# A minibinder on the strand-and-helix face of LagD

The binder covered a largely nonpolar surface of its target, where an exposed β-strand ran between helices and charged side chains lined the rim. That target was LagD from Bacteroidales, the lactococcin-G-processing and transport ATP-binding protein, possibly represented here by a single domain.

Target sequence: MSFFPHYLQLDSMDCGPSCLRMIAKYYGRSYALQTLRDLSFITREGVSMLGISDAAESIGIHTQGVRITLEQLVNDILLPCILHYNQNHFVVFYKIKGKSSRVQKLLGKANSDSHFSTLNFQFFIADPAGQKYVMDLQLSTIRQVLKMF

Starting binder, 80 residues: MRIEAPSRAPGKFRIWVRDKGRLTVYEFDSAAAFDAAYAALQRLEAEDPEDEDDEDRLWAMILYTPTHGEEQAERFLARL

The predicted pose of the binder on its target:
Amino acid sequence: MSFFPHYLQLDSMDCGPSCLRMIAKYYGRSYALQTLRDLSFITREGVSMLGISDAAESIGIHTQGVRITLEQLVNDILLPCILHYNQNHFVVFYKIKGKSSRVQKLLGKANSDSHFSTLNFQFFIADPAGQKYVMDLQLSTIRQVLKMF
Amino acid sequence: MRIEAPSRAPGKFRIWVRDKGRLTVYEFDSAAAFDAAYAALQRLEAEDPEDEDDEDRLWAMILYTPTHGEEQAERFLARL
């Protein structure tokens, strides 16, 4: 069980600012949702990645939007991060655990091959539209689930 | 052509663009120049048909401060 702050969004357009609110709180900084909405130039259709970046930079949090592979997500990315996928929704991934990481240590790079998509991962997610939860899925399945966000 | 890593932070107006395996970094002197270039690049990106590499990619944002994750962020971006 991992601690990470959770804030529920008010409306569907608030997912971006709500993700930023949770990450700011994690870094020791408390902000009202309305403040972050204003700083991100929110519209009825929501907030863009650059809008979230502008808001974050305004409160002293550096950001970089990146287009990444699933492999980069589970192995390399700095957490917590905000993910944006096909349905114009933002969630926070604050912890990712791979069940194969101990096997990789024991066998060296045995799992660097073409079977990477069948490995299981635990994804710890703070979703501003719902609750914090953990997904324990194969990487190939995770992509389909992320398309629903 | 795909936009990979836009940066609008003060003093870091840059856009990483990957086109047919080539990575190009565009730098800008101002937010206005960045905004105009980003909009133009987004229009060009929308005109390109999706391919197999696009199916496995997603947009993420890393967030850090000088006391939380700065070294890790720099290492990640250097490997991008």
């Amino acid at each position: 069980m991992s601690f990470f702050p959770h804030y529920l969004q008010l409306d569907s357009m608030d997912c971006g600012p709500s993700c930023l609110r949770m990450i700011a709180k994690y870094y020791g900084r408390s902000y009202a949702l309305q403040t972050l909405r204003d700083l991100s130039f929110i519209t009825r259709e929501g907030v863009s990645m650059l809008g979230i970046s502008d808001a974050a930079e305004s409160i002293g949090i550096h950001t970089q939007g990146v287009r990444i592979t699933l492999e980069q997500l589970v192995n390399d990315i700095l957490l917590p991060c905000i993910l944006h996928y096909n349905q114009n929704h933002f969630v926070v991934f604050y912890k990712i655990k791979g069940k194969s990481s101990r096997v990789q240590k024991l066998l060296g790079k045995a799992n660097s091959d073409s079977h990477f998509s069948t490995l299981n991962f635990q994804f710890f997610i703070a979703d501003p539209a719902g609750q914090k939860y953990v997904m324990d899925l194969q990487l190939s399945t995770i992509r389909q689930v992320l398309k629903m966000f | 052509m795909r936009i990979e890593a836009p940066s609008r932070a003060p003093g870091k107006f840059r856009i990483w663009v990957r086109d047919k395996g080539r990575l190009t970094v565009y730098e800008f002197d101002s937010a206005a120049a960045f905004d105009a270039a980003y909009a133009a690049l987004q229009r060009l990106e929308a005109e390109d048909p999706e391919d197999e590499d696009d199916e496995d990619r997603l947009w993420a944002m890393i967030l850090y401060t000088p006391t939380h994750g700065e070294e890790q962020a720099e290492r990640f971006l250097a490997r991008l």

Binder strand 4, from L58 to Y64, paired with the target backbone between H62 and I68. The loop before it reached target R143, while binder helix 2 lay against target V66, D76, I77 and L78. Each step mutated the template, meaning the best design so far, and was compared with it. All structures and outcomes here were predicted by computation, with no experimental test.

## The periphery and helix 2

Step 1 combined A5I and S7E in binder strand 1 and performed on a par with the template in silico. Neither position held a steady target contact before or after, so the added bulk and charge apparently had nothing to act on. Both mutations were dropped.

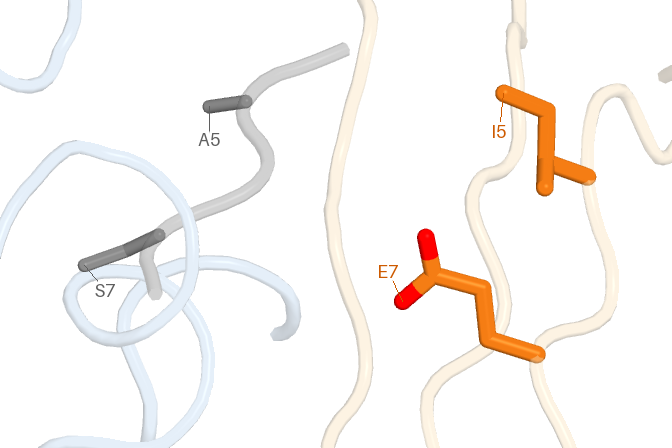
A5I and S7E, with no target residue near enough to draw; close-ups show old side chains in gray, new ones in orange and target residues in blue. Each close-up shows one of several predicted models, with close polar atoms joined by dashes; some don't hold up in repeat predictions, and the text doesn't count them.

Q72D, in binder helix 2, left expected affinity about the same in step 2 and was not kept. The glutamine had rested against target L78, which the shorter, charged aspartate only grazed. Along with minor rearrangements elsewhere, that loss seemed easy to absorb.

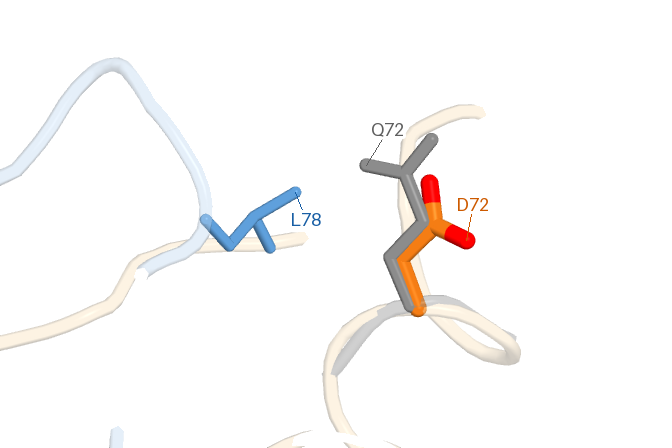
Binder Q72D beside target L78.

## Strand 4 and its surroundings

Step 3 tried L58V at the start of strand 4, with no clear change in predicted affinity. Leucine had packed against target L70, L83 and Y85; valine met target L146 instead and retained the backbone hydrogen bond to target I68. Binder D56 also gained a backbone bond to target L70. The site appeared to tolerate a smaller hydrophobic residue, but the template kept leucine.

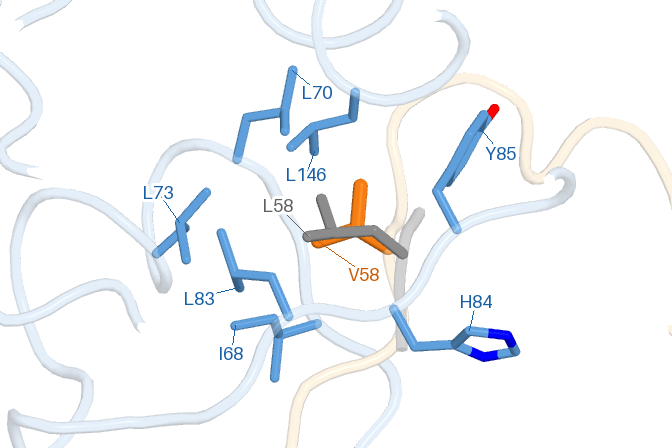
L58V among target I68, L70, L83, Y85 and L146.

In step 4, A60Q underperformed the template by a wide margin in silico and was rejected. Alanine had bonded to the backbone of target V66 while fitting against target I68 and L83. With glutamine, the complex could not be modelled reliably, so no new contacts could be read. A long polar side chain probably could not fit this tight, nonpolar site without disrupting the strand pairing.

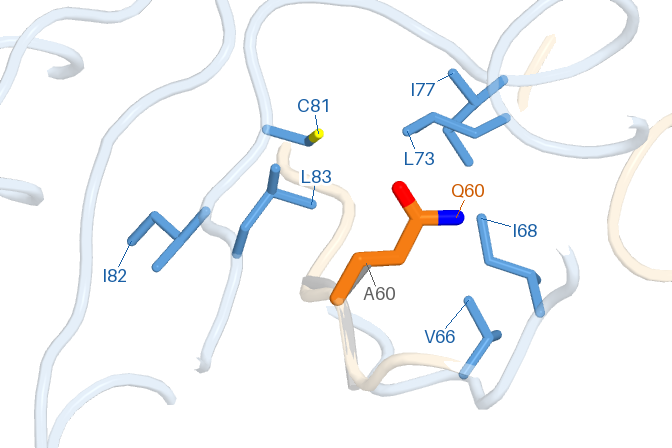
A60Q with target V66, I68, I77 and L83.

The charge reversal R8E, in the loop after binder strand 1, made little difference to expected affinity in step 5. Arginine had no lasting target contact, and glutamate merely brushed target F41. Binder I62 lost its packing on target L78 at no evident cost. R8 stayed.

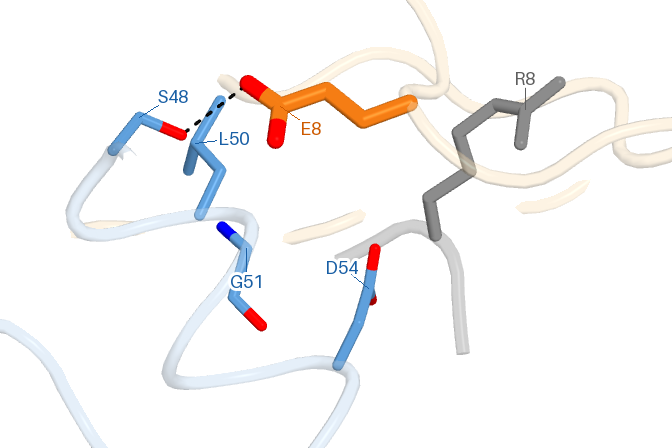
R8E near target S48, L50, G51 and D54.

Step 6 paired F34Y with L58V and roughly matched the template in silico. Position 34, in binder helix 1, had no steady target contact with or without the hydroxyl. Valine again traded target L70, L83 and Y85 for L146 while preserving the backbone bond, echoing step 3. Neither mutation was retained.

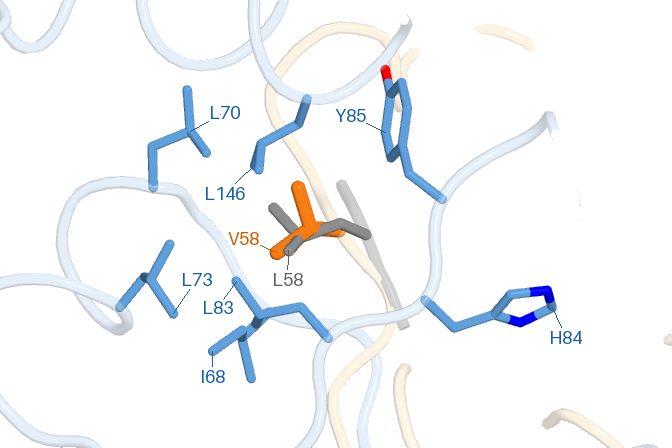
L58V from the paired mutation, with target I68, L70, L83, Y85 and L146.

D54N, tried in step 7 in the binder loop before strand 4, was expected to leave affinity essentially unchanged. Aspartate had only skimmed target R67, whereas asparagine formed a hydrogen bond to it involving the backbone. Binder Q72 meanwhile slipped off target L78. The new bond brought no net benefit, and the template stood.

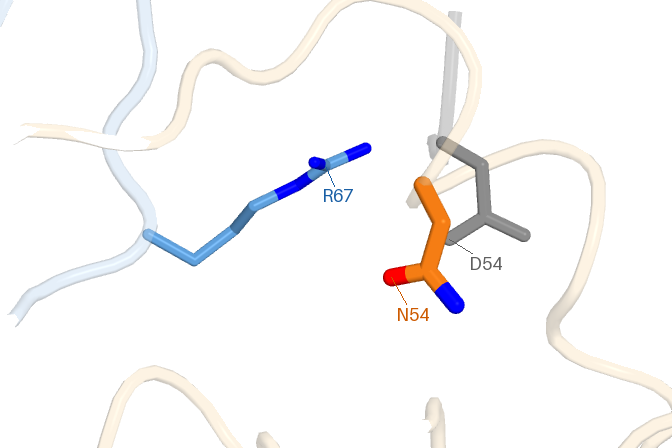
Binder D54N next to target R67.

## Helix 2 and the loop leading into it

Step 8 introduced L77D and L80Y near the binder's C-terminus, a pair expected to reduce affinity. Aspartate kept leucine's contact with target Q64 and added a hydrogen bond. Tyrosine left target V66 for target I68, Q72 and D76, hydrogen-bonding to the last. Elsewhere, binder D56 gained a salt bridge to target K147, and binder Y64 and T65 lost their packing on target L78 and I61, respectively. The new polar bonds may not have repaid the loss of nonpolar cover, though neither mutation could be blamed alone. Both were discarded.

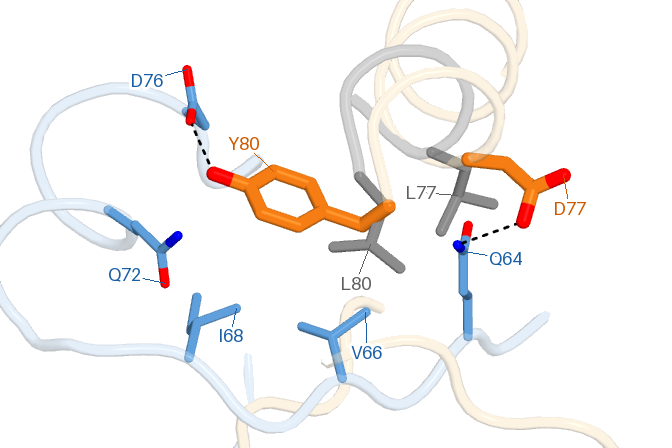
L77D and L80Y with target Q64, V66, I68, Q72 and D76.

T65S and H68S, in the loop after strand 4, together underperformed in silico in step 9. Threonine had leaned on target I61 and histidine on target Y27, but neither serine held a steady contact. A new contact between binder P66 and target H62 did not compensate. The serines were probably too small to cover this patch, although their separate effects were unknown. The original loop was kept.

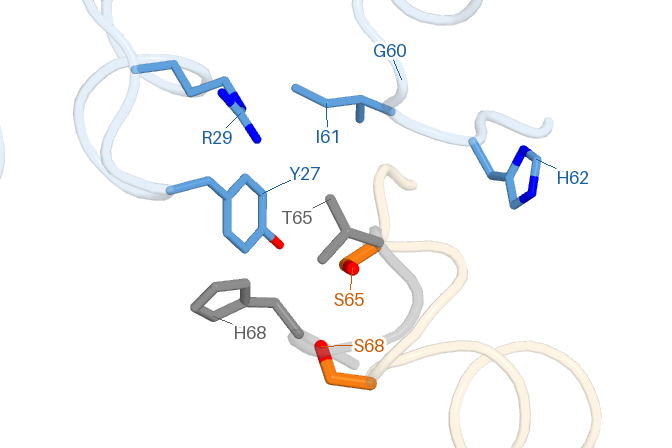
T65S and H68S near target Y27, I61 and H62.

## Helix 1 and the entrance to strand 4

Step 10 removed a charge from binder helix 1 with E45Q, and predicted affinity held level. Neither side chain steadily engaged the target in this pose, which plausibly explained the indifference. The glutamate remained.

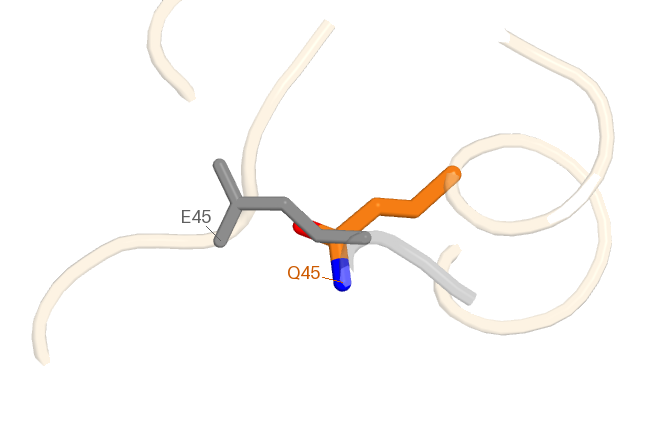
E45Q, with no target residue within drawing range.

R57P, just before strand 4, was expected to reduce affinity in step 11 and was set aside. Arginine had lain across target R67, I68 and T69. Proline reached only R67, and the binder shifted on the target. Lost side-chain reach was a likely cause, perhaps compounded by proline's constrained backbone.

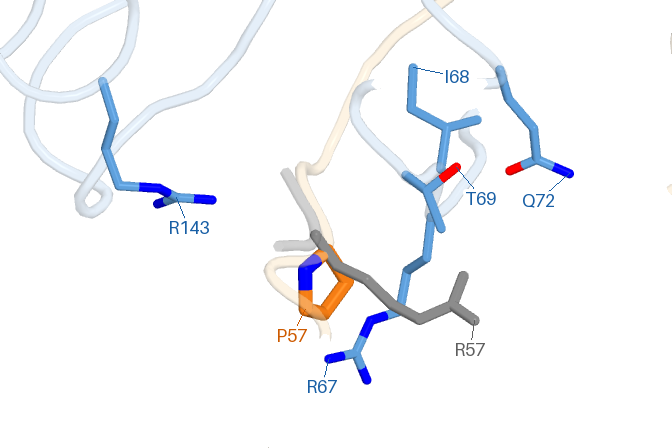
Binder R57P with target R67, I68 and T69.

Step 12 combined Y38F with L58I and outperformed the template in silico. Position 38, in helix 1, had no steady target contact as either residue. Isoleucine preserved the backbone bond to target I68 but gave up leucine's packing on target L70, L83 and Y85. The gains lay elsewhere: binder A5 met target L50, binder D53 formed a salt bridge with target R67, and binder E55 made a backbone hydrogen bond to target Y85. Binder I62 and F76 lost packing on target Q64 and V66, respectively.

The local contacts did not explain the improvement. Isoleucine's β-branched shape suits strands, but so does valine's, which had not helped, and neither mutation was tried alone. Both were carried into the new template.

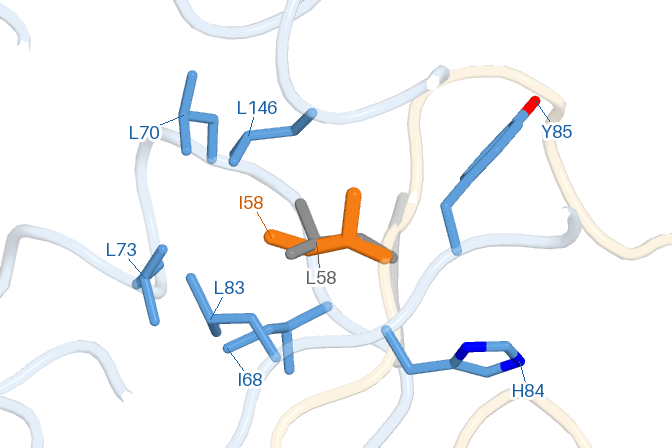
L58I surrounded by target I68, L70, L83, Y85 and L146.

In step 13, the binder loop mutation D56N underperformed this template in silico and was dropped. Aspartate had packed against target R143 and formed a salt bridge with target K147; neutral asparagine offered just a hydrogen bond to R143. Neighboring binder residues D53, E55 and R57 also lost their polar bonds to the target, despite some added packing elsewhere. A negative charge probably suited this basic rim and helped position the whole loop.

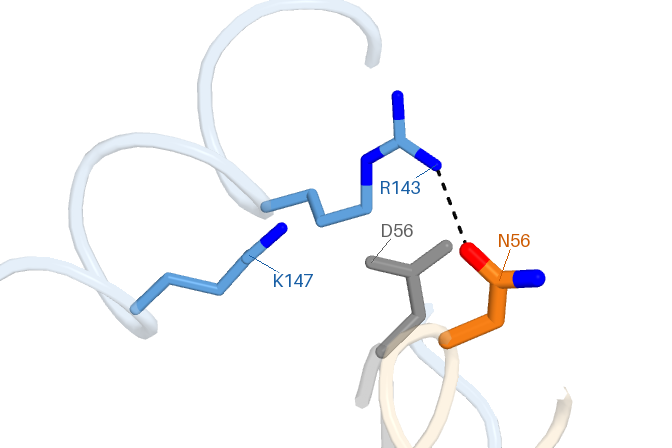
Binder D56N with target R143 and K147.

A31S, in binder helix 1, neither enhanced nor reduced expected affinity appreciably in step 14, and it was not adopted. The position had no steady target contact in either form. Binder A5 lost target L50 and binder D53 lost its salt bridge to target R67, suggesting that these contacts, gained in step 12, were dispensable.

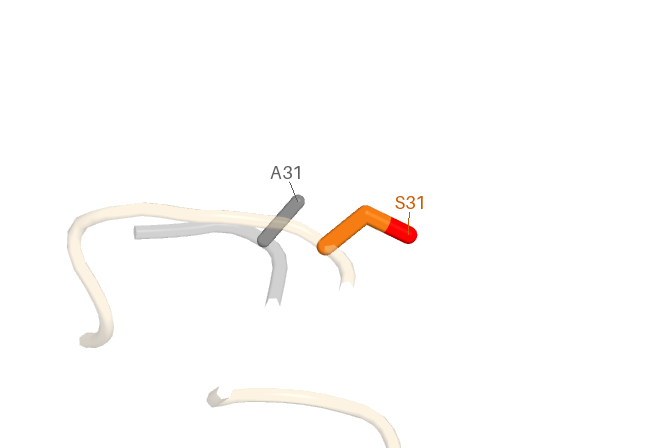
A31S, with no target residue close enough to appear.

Step 15 brought together E55A and I62V, which ran about even with the template in silico. Alanine lost the backbone bond to target Y85 and made only glancing contacts. Valine, in strand 4, kept its backbone bond to target Q64 and its packing on target I77, but no longer reached target L78. New packing elsewhere, including binder F76 on target L73, may have offset this. Binder D56 also lost its bridge to target K147, so that bridge alone was unlikely to explain step 13. The template was unchanged.

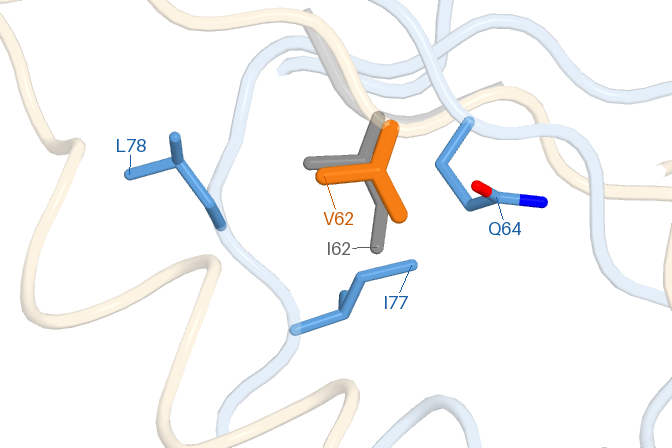
I62V against target Q64, I77 and L78.

With R57N in step 16, affinity was expected to fall, and arginine was retained. In this template it had spanned target R67, I68 and T69 and hydrogen-bonded to target Q72. Asparagine made only a hydrogen bond to R67. The binder moved, and its A5 and W16 came away from target L50. Since proline had also displaced the binder, the position seemed to need a long side chain to steady the pose.

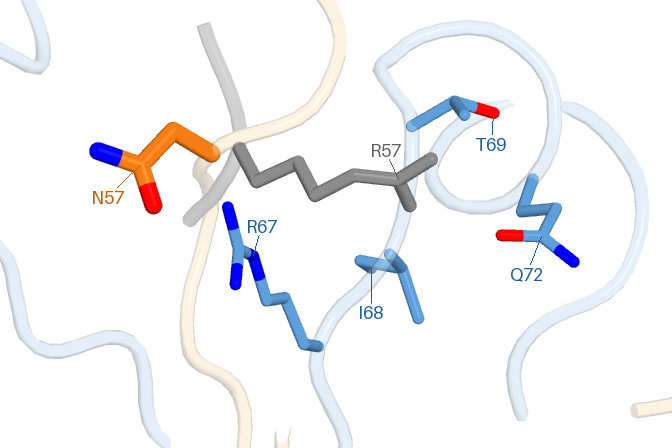
Binder R57N with target R67, I68, T69 and Q72.

## Strand 1 and the rim

Step 17 placed P6W in binder strand 1 and outperformed the template by a large margin in silico. Proline had made no steady target contact. Tryptophan packed against target M49, L50, S53, T63, Q64 and G65, and formed a backbone hydrogen bond with G65. The pose shifted: binder E4 paired with the backbone of target R67, binder A5 moved from target L50 to V66, and binder R8 replaced binder R14 in a salt bridge with target D54. Binder W16 left target L50.

The gain probably had two sources. The large indole ring covered a broad, partly hydrophobic patch, and replacing proline supplied a backbone NH that could help strand 1 pair with the target. P6W joined the template.

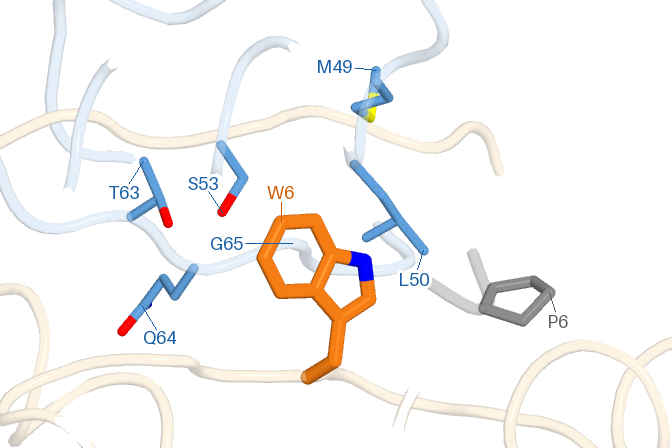
P6W against target M49, L50, S53, T63, Q64 and G65.

Step 18 reversed a loop charge with E55R and left expected affinity about where it was. In the shifted pose, glutamate had rested on target T69, whereas arginine hardly reached target L146. As with the alanine in step 15, this position appeared to contribute little. The mutation was not kept.

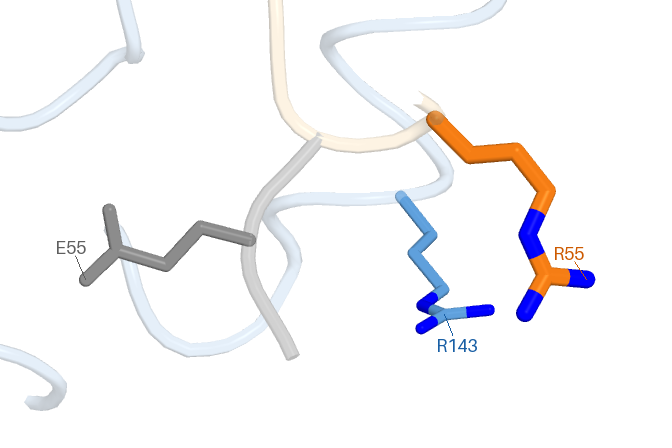
Binder E55R near target R143.

## The resulting interface

The best design carried P6W, Y38F and L58I. It far outperformed the starting binder in silico, and its interface was predicted with confidence.

Final binder: MRIEAWSRAPGKFRIWVRDKGRLTVYEFDSAAAFDAAFAALQRLEAEDPEDEDDEDRIWAMILYTPTHGEEQAERFLARL

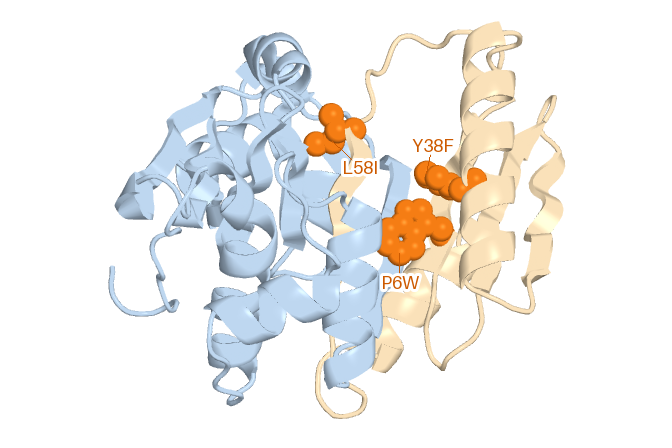
The final complex, with the target in pale blue, the binder in pale orange and side chains that differ from the start as orange spheres.

The predictions favored a binder that paired with the target's H62–I68 strand through both strand 4 and strand 1. The largest gain came from tryptophan at binder position 6, over target M49, L50 and G65. Along strand 4, the favored design had a branched hydrophobic residue at 58 against target I68, L146 and F149, and a small alanine at 60. Binder W59, M61, L63 and Y64 supplied further packing but were never varied.

Around this core, the predictions favored a long arginine at binder position 57, aspartate over asparagine at 56, threonine and histidine at 65 and 68 near target Y27, and leucines at 77 and 80. In the final pose, binder F34 and F38 packed on target L50, and binder R8 and E45 formed salt bridges with target D54 and R67, respectively. The neutral results at 8, 34 and 45 preceded that shift and might no longer hold.

The predictions argued against proline at binder position 6, a long polar residue at 60, short residues at 57, paired serines at 65 and 68, and the more polar pair at 77 and 80. Extra hydrogen bonds at the rim did not by themselves improve predicted affinity.